The target was a GIY-YIG domain-containing protein from an unclassified member of Candidatus Saccharibacteria, and its site was a surface assembled from helix, strand and loop residues. None of the binders described here was made or assayed; their structures and binding effects are all predictions.

Target sequence: MSLKAYFTSDQFYDMDGPHTSVEPLLKKSGVYLITTRHQDNTHKVIDVGESHNVHERVSSHDRSQEWQKHIADTLYVSTLYCNEQTRMIIEQQLRMFHKPPVGVR

Starting nanobody, numbered sequentially along the chain: QVQLQESGGGLVQAGGSLRLSCAASRSIFRRYNMNWYRQPPGMQRELVATINLLSAADYADSVKGRFTISRDRARNTVYLQMNSLKPEDTGVYYCNAEGYSRSGRRDGDYWGQGTQVTVSS

Folding the sequences together gives this model.
């Protein structure tokens, strides 16, 4: 499964997902996208993050309540695994484009 | 109408196992983090386990390694598998759902009726 995560009007990353569980997430370096699905079947971005271990980062409960505040139907997570320099660039691009309600501006 | 319904409690000998279930409405299951609390006799209710909407679990130190919380999306049900039970696990176990509105305002704090778990020595 894949989710297109745009970072300009016509450029995107193909993300693995969307998933409703952390179970398929890998303990690898990458970027994660927290989304919710609206009635028109589009996903809105709630949060963007990066980590050396995506599975552990998303499994943490420290942001869980903040994500919950922004749900339309339910929560989803999508991932893109890549090295440290790349994950920092991608996270910044996605945050700048989507301006998610959770995390630092 | 009942939003959360627990089942699976009972009497069990120390060292035994029980599996608790919490059936939730679809709307609660899809939007709310789910918790198990317990109330030991004569004591305050305490958090036992939590599972978020992405199925990430966390546990009280007293039950880590013995209890497992899980979600079944097909059945809108949360489970608590309790192994290696001890007399101090005795109490009424409550399923709880907590959530917020899209504006960030708290819009739900749902509790089941509770199910009794008694662990004999």
């Amino acid at each position: 499964m894949s989710l297109k995560a745009y970072f300009t009007s016509d450029q995107f990353y193909d993300m693995d997902g969307p998933h409703t569980s952390v179970e398929p997430l890998l303990k690898k370096s990458g970027v994660y996208l927290i989304t919710t699905r609206h009635q028109d079947n589009t996903h809105k971005v709630i949060d963007v993050g990066e980590s050396h271990n995506v599975h552990e980062r998303v499994s943490s409960h420290d942001r869980s309540q903040e994500w919950q505040k922004h749900i339309a139907d339910t929560l989803y997570v999508s991932t893109l695994y890549c090295n440290e320099q790349t994950r920092m660039i991608i996270e910044q691009q996605l945050r700048m484009f989507h301006k998610p309600p959770v995390g630092v501006r | 109408q009942v939003q959360l319904q627990e089942s699976g409690g009972g009497l069990v000998q120390a060292g035994g196992s029980l599996r608790l279930s919490c059936a939730a409405s679809r709307s609660i299951f899809r939007r709310y983090n789910m918790n198990w609390y317990r109330q030991p006799p004569g004591m305050q209710r305490e958090l036992v386990a939590t599972i978020n909407l992405l199925s990430a679990a966390d546990y009280a130190d007293s039950v880590k390694g013995r209890f497992t919380i899980s979600r079944d999306r097909a059945r809108n049900t949360v489970y608590l598998q309790m192994n290696s039970l001890k007399p101090e696990d005795t109490g009424v176990y409550y399923c709880n759902a907590e959530g917020y509105s899209r504006s960030g305002r708290r819009d739900g704090d749902y509790w089941g009726q509770g199910t009794q778990v008694t662990v004999s020595s």

In the starting model, L54 of the binder's CDR2 lay among target T20, W67, L75, Y76 and V77, its backbone hydrogen-bonded to that of V22. CDR1 met the target loop around I71 to T74, and CDR3 rested on the helix bearing Q65, Q68 and K69. All mutations were in the nanobody, and each mutant was built on and compared with the baseline, the best design up to that point.

With N33I/L54I/G104D, computed binding went down sharply. No reliable pose emerged, so only the old contacts offered clues. Binder N33 and G104 had merely grazed the target, whereas L54 had been well enclosed. Isoleucine branches closer to the backbone than leucine and may have fitted that enclosure poorly, although its effect was not isolated.

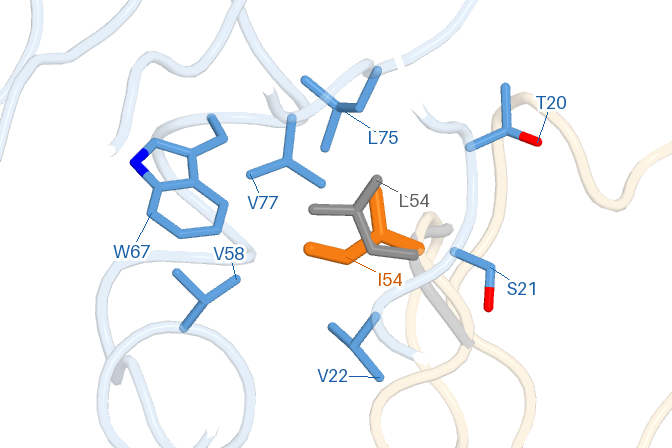
L54I, with the old side chain in gray, the new one in orange and target residues including V22, W67 and L75 in blue. These views use one predicted model apiece and draw its polar contacts as dashes; some don't hold up in repeat predictions, and the text doesn't count them.

N33D/L53S/A56Y came out far behind in the prediction, again without a dependable pose. Binder L53 had leaned on target L75, and A56 had sat against target S59 with a backbone hydrogen bond to H61. Serine offers little hydrophobic surface, and tyrosine may have needed more room than alanine left.

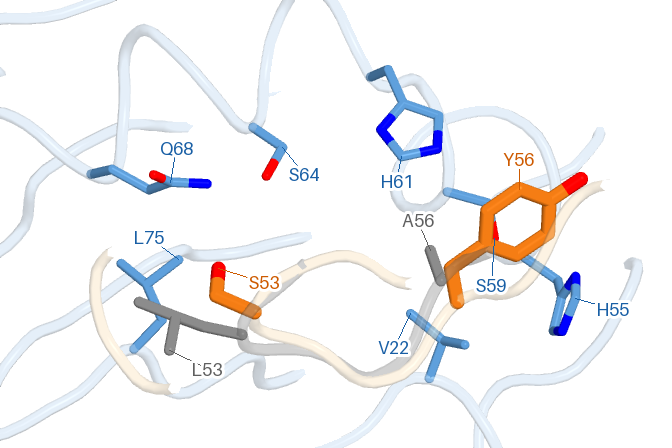
L53S and A56Y near target S59, H61 and L75.

The calculation strongly disfavored N33D/L54F/A56G and could not place the mutant with confidence. Phenylalanine kept binder position 54 hydrophobic, but its rigid ring may not have suited the space beside target W67 and L75. Glycine also removed the methyl group that had met target S59.

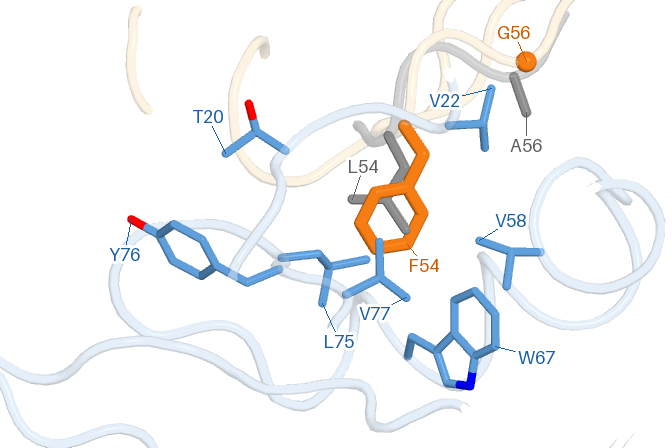
L54F and A56G with target V22, W67, L75 and V77.

L54Y/Y100F/G104P also fell far behind in the prediction, leaving the binding mode uncertain. Tyrosine at binder position 54 would bring bulk and a hydroxyl into largely nonpolar surroundings, while proline could have reshaped CDR3. Y100F preserved the ring that had lain against target Q65 and K69.

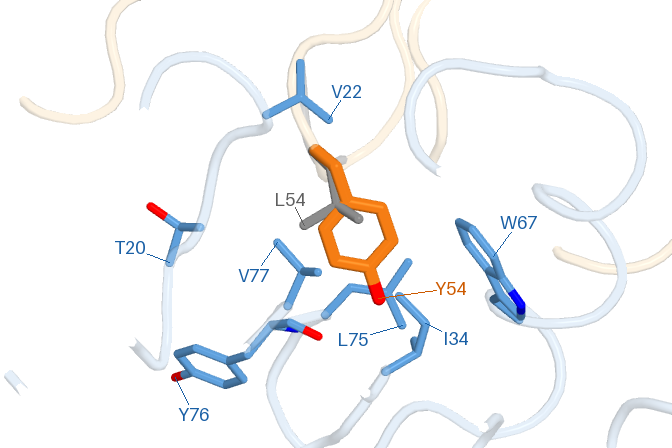
L54Y laid onto the baseline pose, among target I34, W67, L75 and V77.

For R31K/L53G/E98D, computed binding dropped steeply, and no convincing complex formed. Both charges were conserved, but binder R31 had contacted target I71, and both R31 and E98 had made backbone hydrogen bonds to target Q68. Altered side-chain shapes may have mattered, as may deleting the side chain that covered target L75.

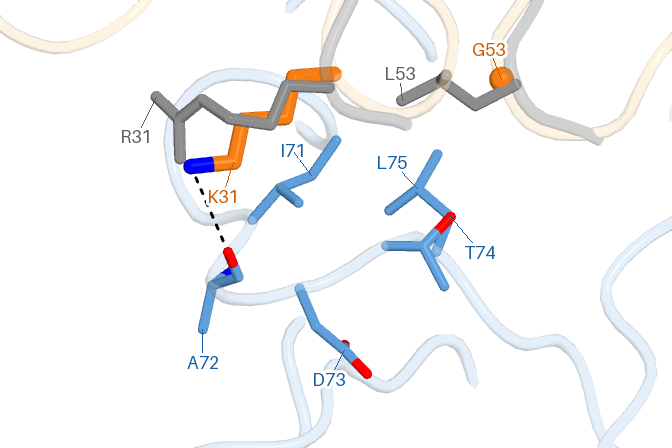
R31K and L53G beside target I71 through L75.

R31I/L54F/S55D was heavily disfavored by the calculation. Without a trustworthy pose, the ring at binder position 54 was again only a suspect. Aspartate also introduced a charge where binder S55 had brushed target T20, S21 and V22, none of which could neutralize it.

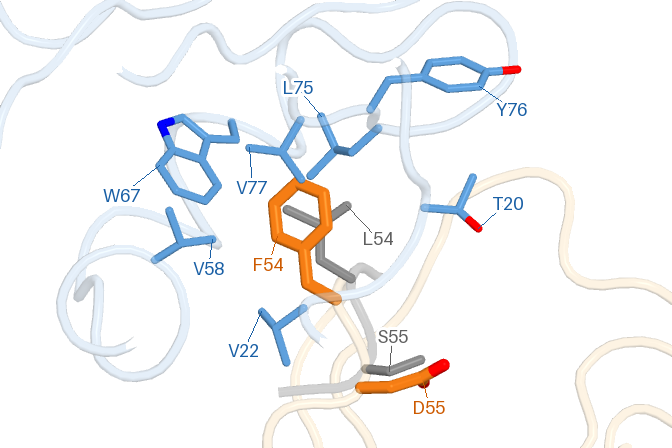
L54F and S55D near target T20, V22 and W67.

T50I/L54R/G104A sent computed binding far down and yielded no settled pose. Binder T50 and G104 had been marginal contacts, making arginine the likeliest cause: burying a charge where leucine had met target W67 and V77 would be costly.

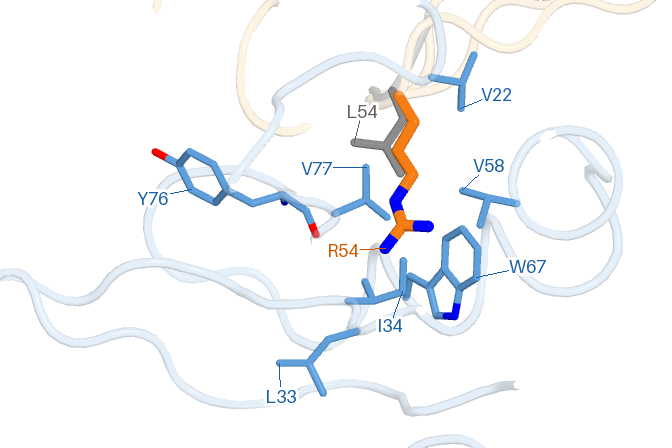
L54R superimposed on the baseline pose, with target V22, I34, W67 and V77.

L53K/L54F/G99N finished far behind in the prediction, with its placement unresolved. It replaced both CDR2 leucines that had touched target L75, one with a charge and one with a ring, plausibly spoiling their shared hydrophobic surface. Binder G99 had only skimmed target Q68.

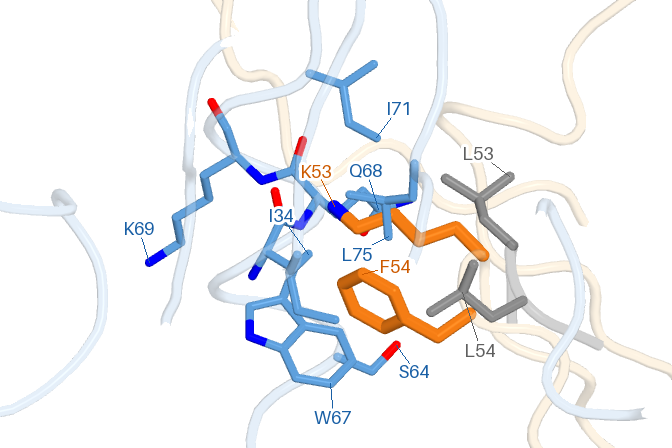
L54F and L53K overlaid on the baseline pose, near target W67, Q68 and L75.

With R30L/L53I/D58N, computed binding went up. Binder R30 had formed a salt bridge with target D73 but also sat near the positive target R37. Leucine gave up both interactions while keeping the packing and backbone hydrogen bond to target T74, so relief of repulsion may have outweighed the lost bridge. Binder I53 still met target L75, N58 made no steady contact, and L54 gained target S21. All three mutations entered the baseline, their separate contributions unknown.

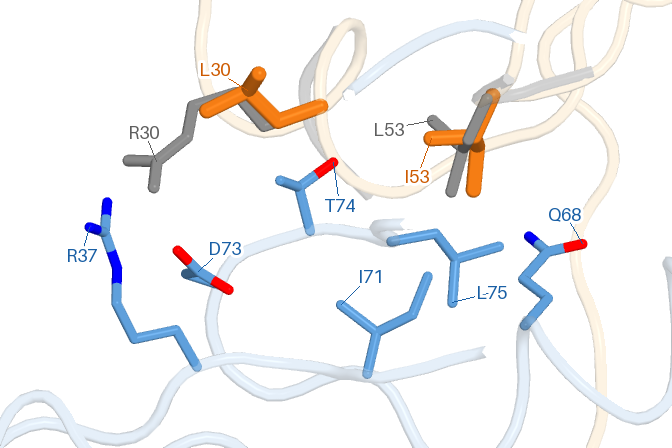
R30L and L53I with target R37, D73, T74 and L75.

E98N/Y100Q/R102T came out far behind this new baseline in the prediction and had no credible pose. In the baseline, binder E98 hydrogen-bonded to target Q65, Y100 lay on target Q68 and K69, and R102 both packed against target K69 and bonded to its backbone. Shortening all three side chains probably loosened CDR3's hold on the helix.

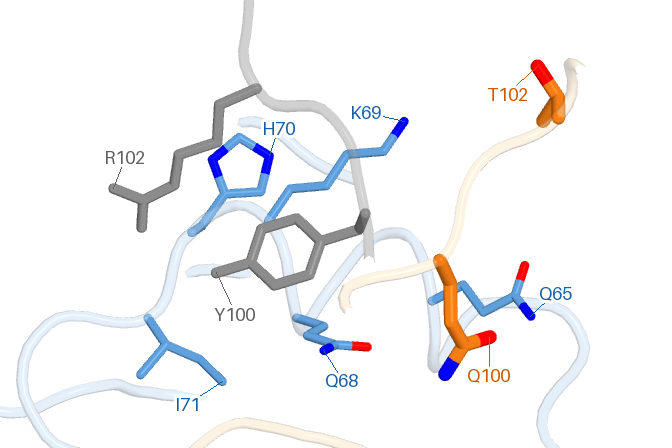
R102T and Y100Q placed on the baseline pose, beside target Q65, Q68 and K69.

R31L/L54T/E98N lowered computed binding greatly, and its orientation was uncertain. Leucine could not reproduce the hydrogen bond from binder R31 to the backbone of target A72. Threonine probably underfilled the space around binder position 54, and asparagine may have fallen short of target Q65.

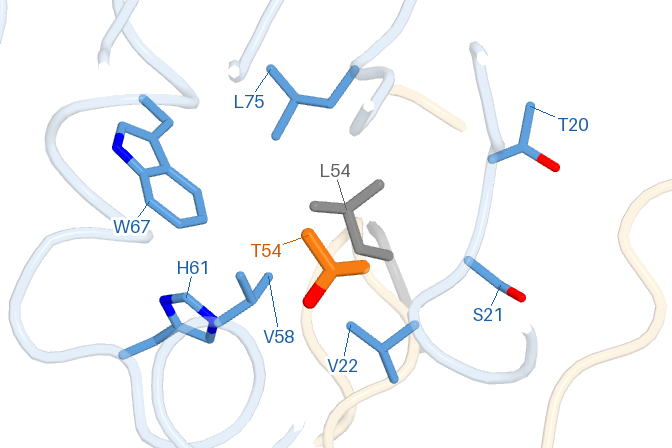
L54T laid onto the baseline pose, near target T20, V22, W67 and L75.

The calculation strongly disfavored R31I/S55D/E98D. Here a pose was available: binder I31 and D98 kept their backbone hydrogen bonds to target Q68, but the side-chain contacts with target I71, A72 and Q65 disappeared. Binder D55 remained peripheral. The backbone bonds alone were apparently insufficient without side chains that could reach their partners.

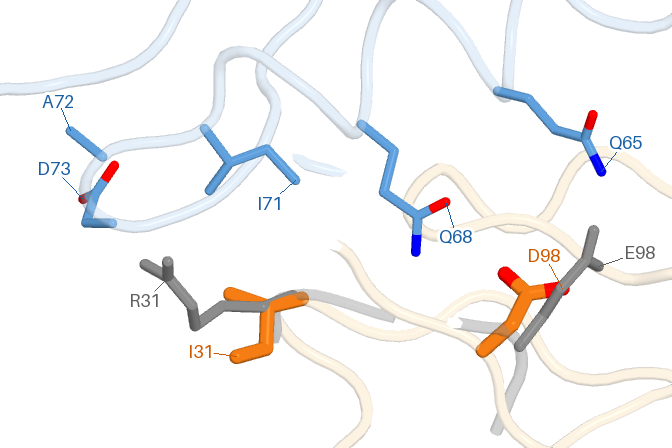
R31I and E98D with target Q65, Q68, I71 and A72.

R31K/L54I/R102P came out behind in the prediction. Lysine preserved the contacts of binder R31 and added packing on target D73. Binder I54, however, lost target S21, W67, Y76 and V77 while gaining packing on V22, and P102 scarcely reached target K69. Those losses seemed the likelier explanation, suggesting that leucine's shape mattered as well as its hydrophobicity.

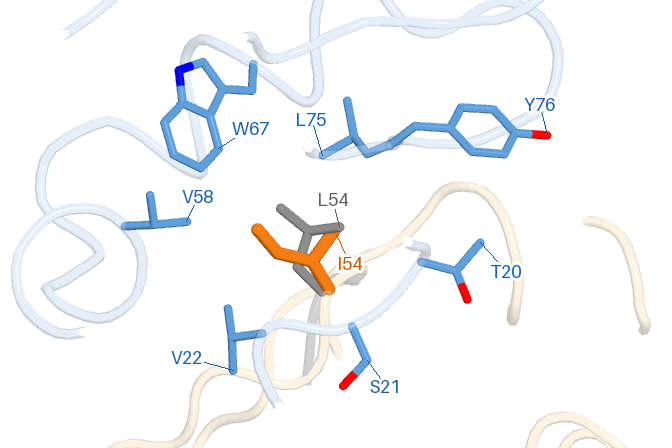
L54I among target T20, V22, W67, L75 and Y76.

For Y32Q/N33L/I53L, computed binding went down markedly. Binder L33 made fuller contact with target S64, Q65 and Q68 and gained a backbone hydrogen bond to Q68, while binder R31 lost its own. The other two positions kept their contacts. CDR1 may have shifted, but the contacts did not readily explain so large a fall.

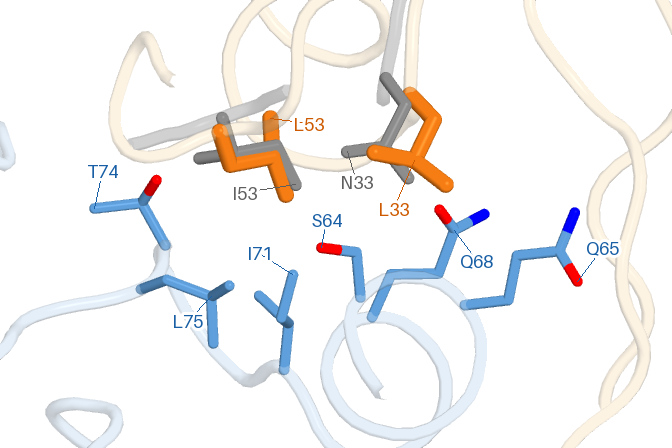
I53L and N33L near target S64, Q65, Q68 and L75.

L30I/A56D/Y100F was strongly disfavored by the calculation. Binder I30 no longer packed against target T74, whereas F100 retained tyrosine's contacts. Binder D56 still met target S59, but nearby L54 lost target Y76 and V77, hinting that the larger, charged residue had displaced CDR2.

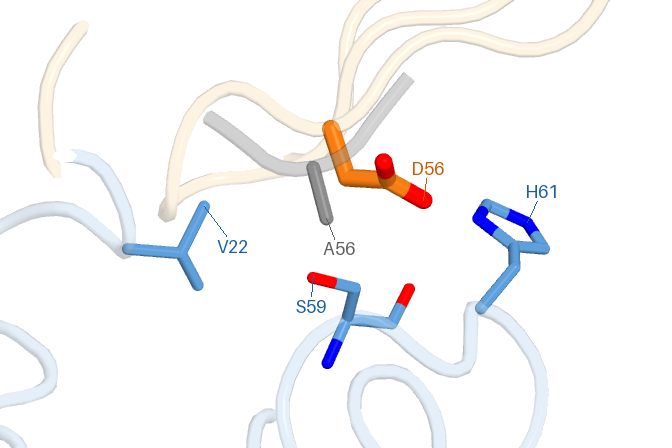
A56D beside target V22, S59 and H61.

R31Q/N52T/Y100F came out ahead in the prediction. Binder Q31 kept arginine's contacts and added a hydrogen bond to the backbone of target D73, a natural role for an amide. Binder T52 packed against target H61 and S64, which asparagine had only grazed, and F100 stayed on target Q68 and K69. Binder E98 gained a hydrogen bond to target H61 while losing its backbone bond to Q68. The closer fit at positions 31 and 52 may have driven the gain, and all three mutations were carried forward.

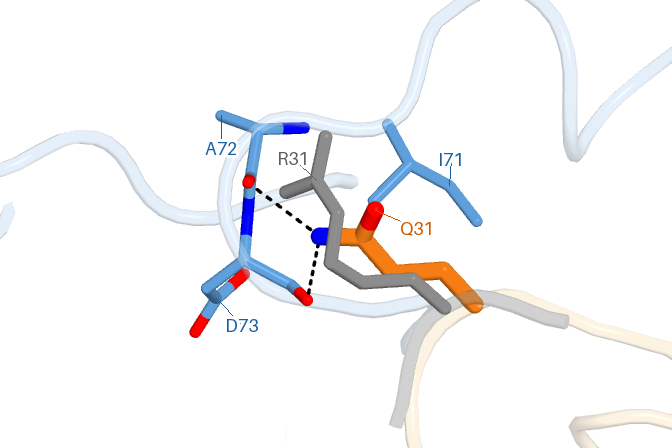
R31Q with target I71, A72 and D73.

With L30V/S55N/S101I, computed binding fell substantially. Valine, like isoleucine earlier, kept the backbone bond to target T74 but lost the packing, suggesting that beta-branched residues suited binder position 30 poorly. The binder's framework R73 also lost target T20. New contacts, including binder N55 against target S21, evidently did not compensate, and I101 stayed at the fringe.

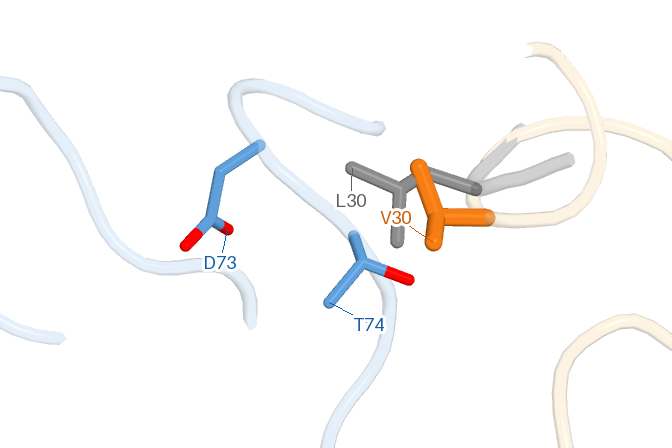
L30V next to target D73 and T74.

T52N/N58E/F100Y was disfavored by the calculation. Binder N52 replaced packing on target S64 with a hydrogen bond, E58 reached target H61, and Y100 touched target K69 but no longer Q68. Binder E98 lost its bond to target H61, although backbone bonds returned elsewhere. The two reversions may have undone useful packing, but their effects could not be separated from that of the new glutamate.

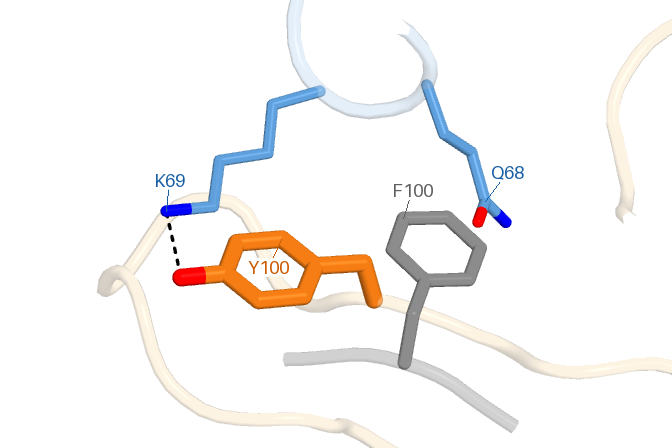
F100Y against target Q68 and K69.

The best design overall therefore carried R30L/R31Q/N52T/L53I/D58N/Y100F. It came out far ahead of the starting nanobody in the prediction, with a confidently modelled interface.

Final sequence: QVQLQESGGGLVQAGGSLRLSCAASRSIFLQYNMNWYRQPPGMQRELVATITILSAANYADSVKGRFTISRDRARNTVYLQMNSLKPEDTGVYYCNAEGFSRSGRRDGDYWGQGTQVTVSS

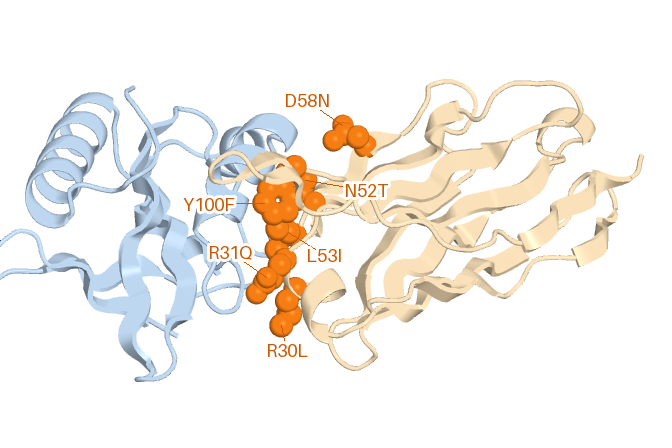
The final complex, with the target in pale blue, the binder in pale orange and side chains that differ from the start as orange spheres.

For this target, the predictions favored a binder anchored by leucine at position 54, nestled among target T20, W67, L75, Y76 and V77 and bonded through its backbone to V22. Every mutant that replaced it fell behind, though always with other mutations present. Around that anchor, the preferred CDR2 had an aliphatic residue at 53 for target L75, threonine at 52 for target H61 and S64, and a small alanine at 56 for target S59. In CDR1, the favored pairing was a neutral leucine at 30, reaching target T74 without placing a positive charge near R37, and glutamine at 31 to bond with the target loop's backbone. CDR3 did best with glutamate at 98 for target H61 and Q65, an aromatic ring at 100 over target Q68 and K69, and arginine at 102 beside that lysine.

Because the mutations came in groups, the things to avoid remain inferences. The predictions argued against rings, charge or beta-branching at binder position 54, beta-branching at 30, purely hydrophobic residues at 31, polar residues or glycine at 53, bulk or charge at 56, and shorter side chains at 98.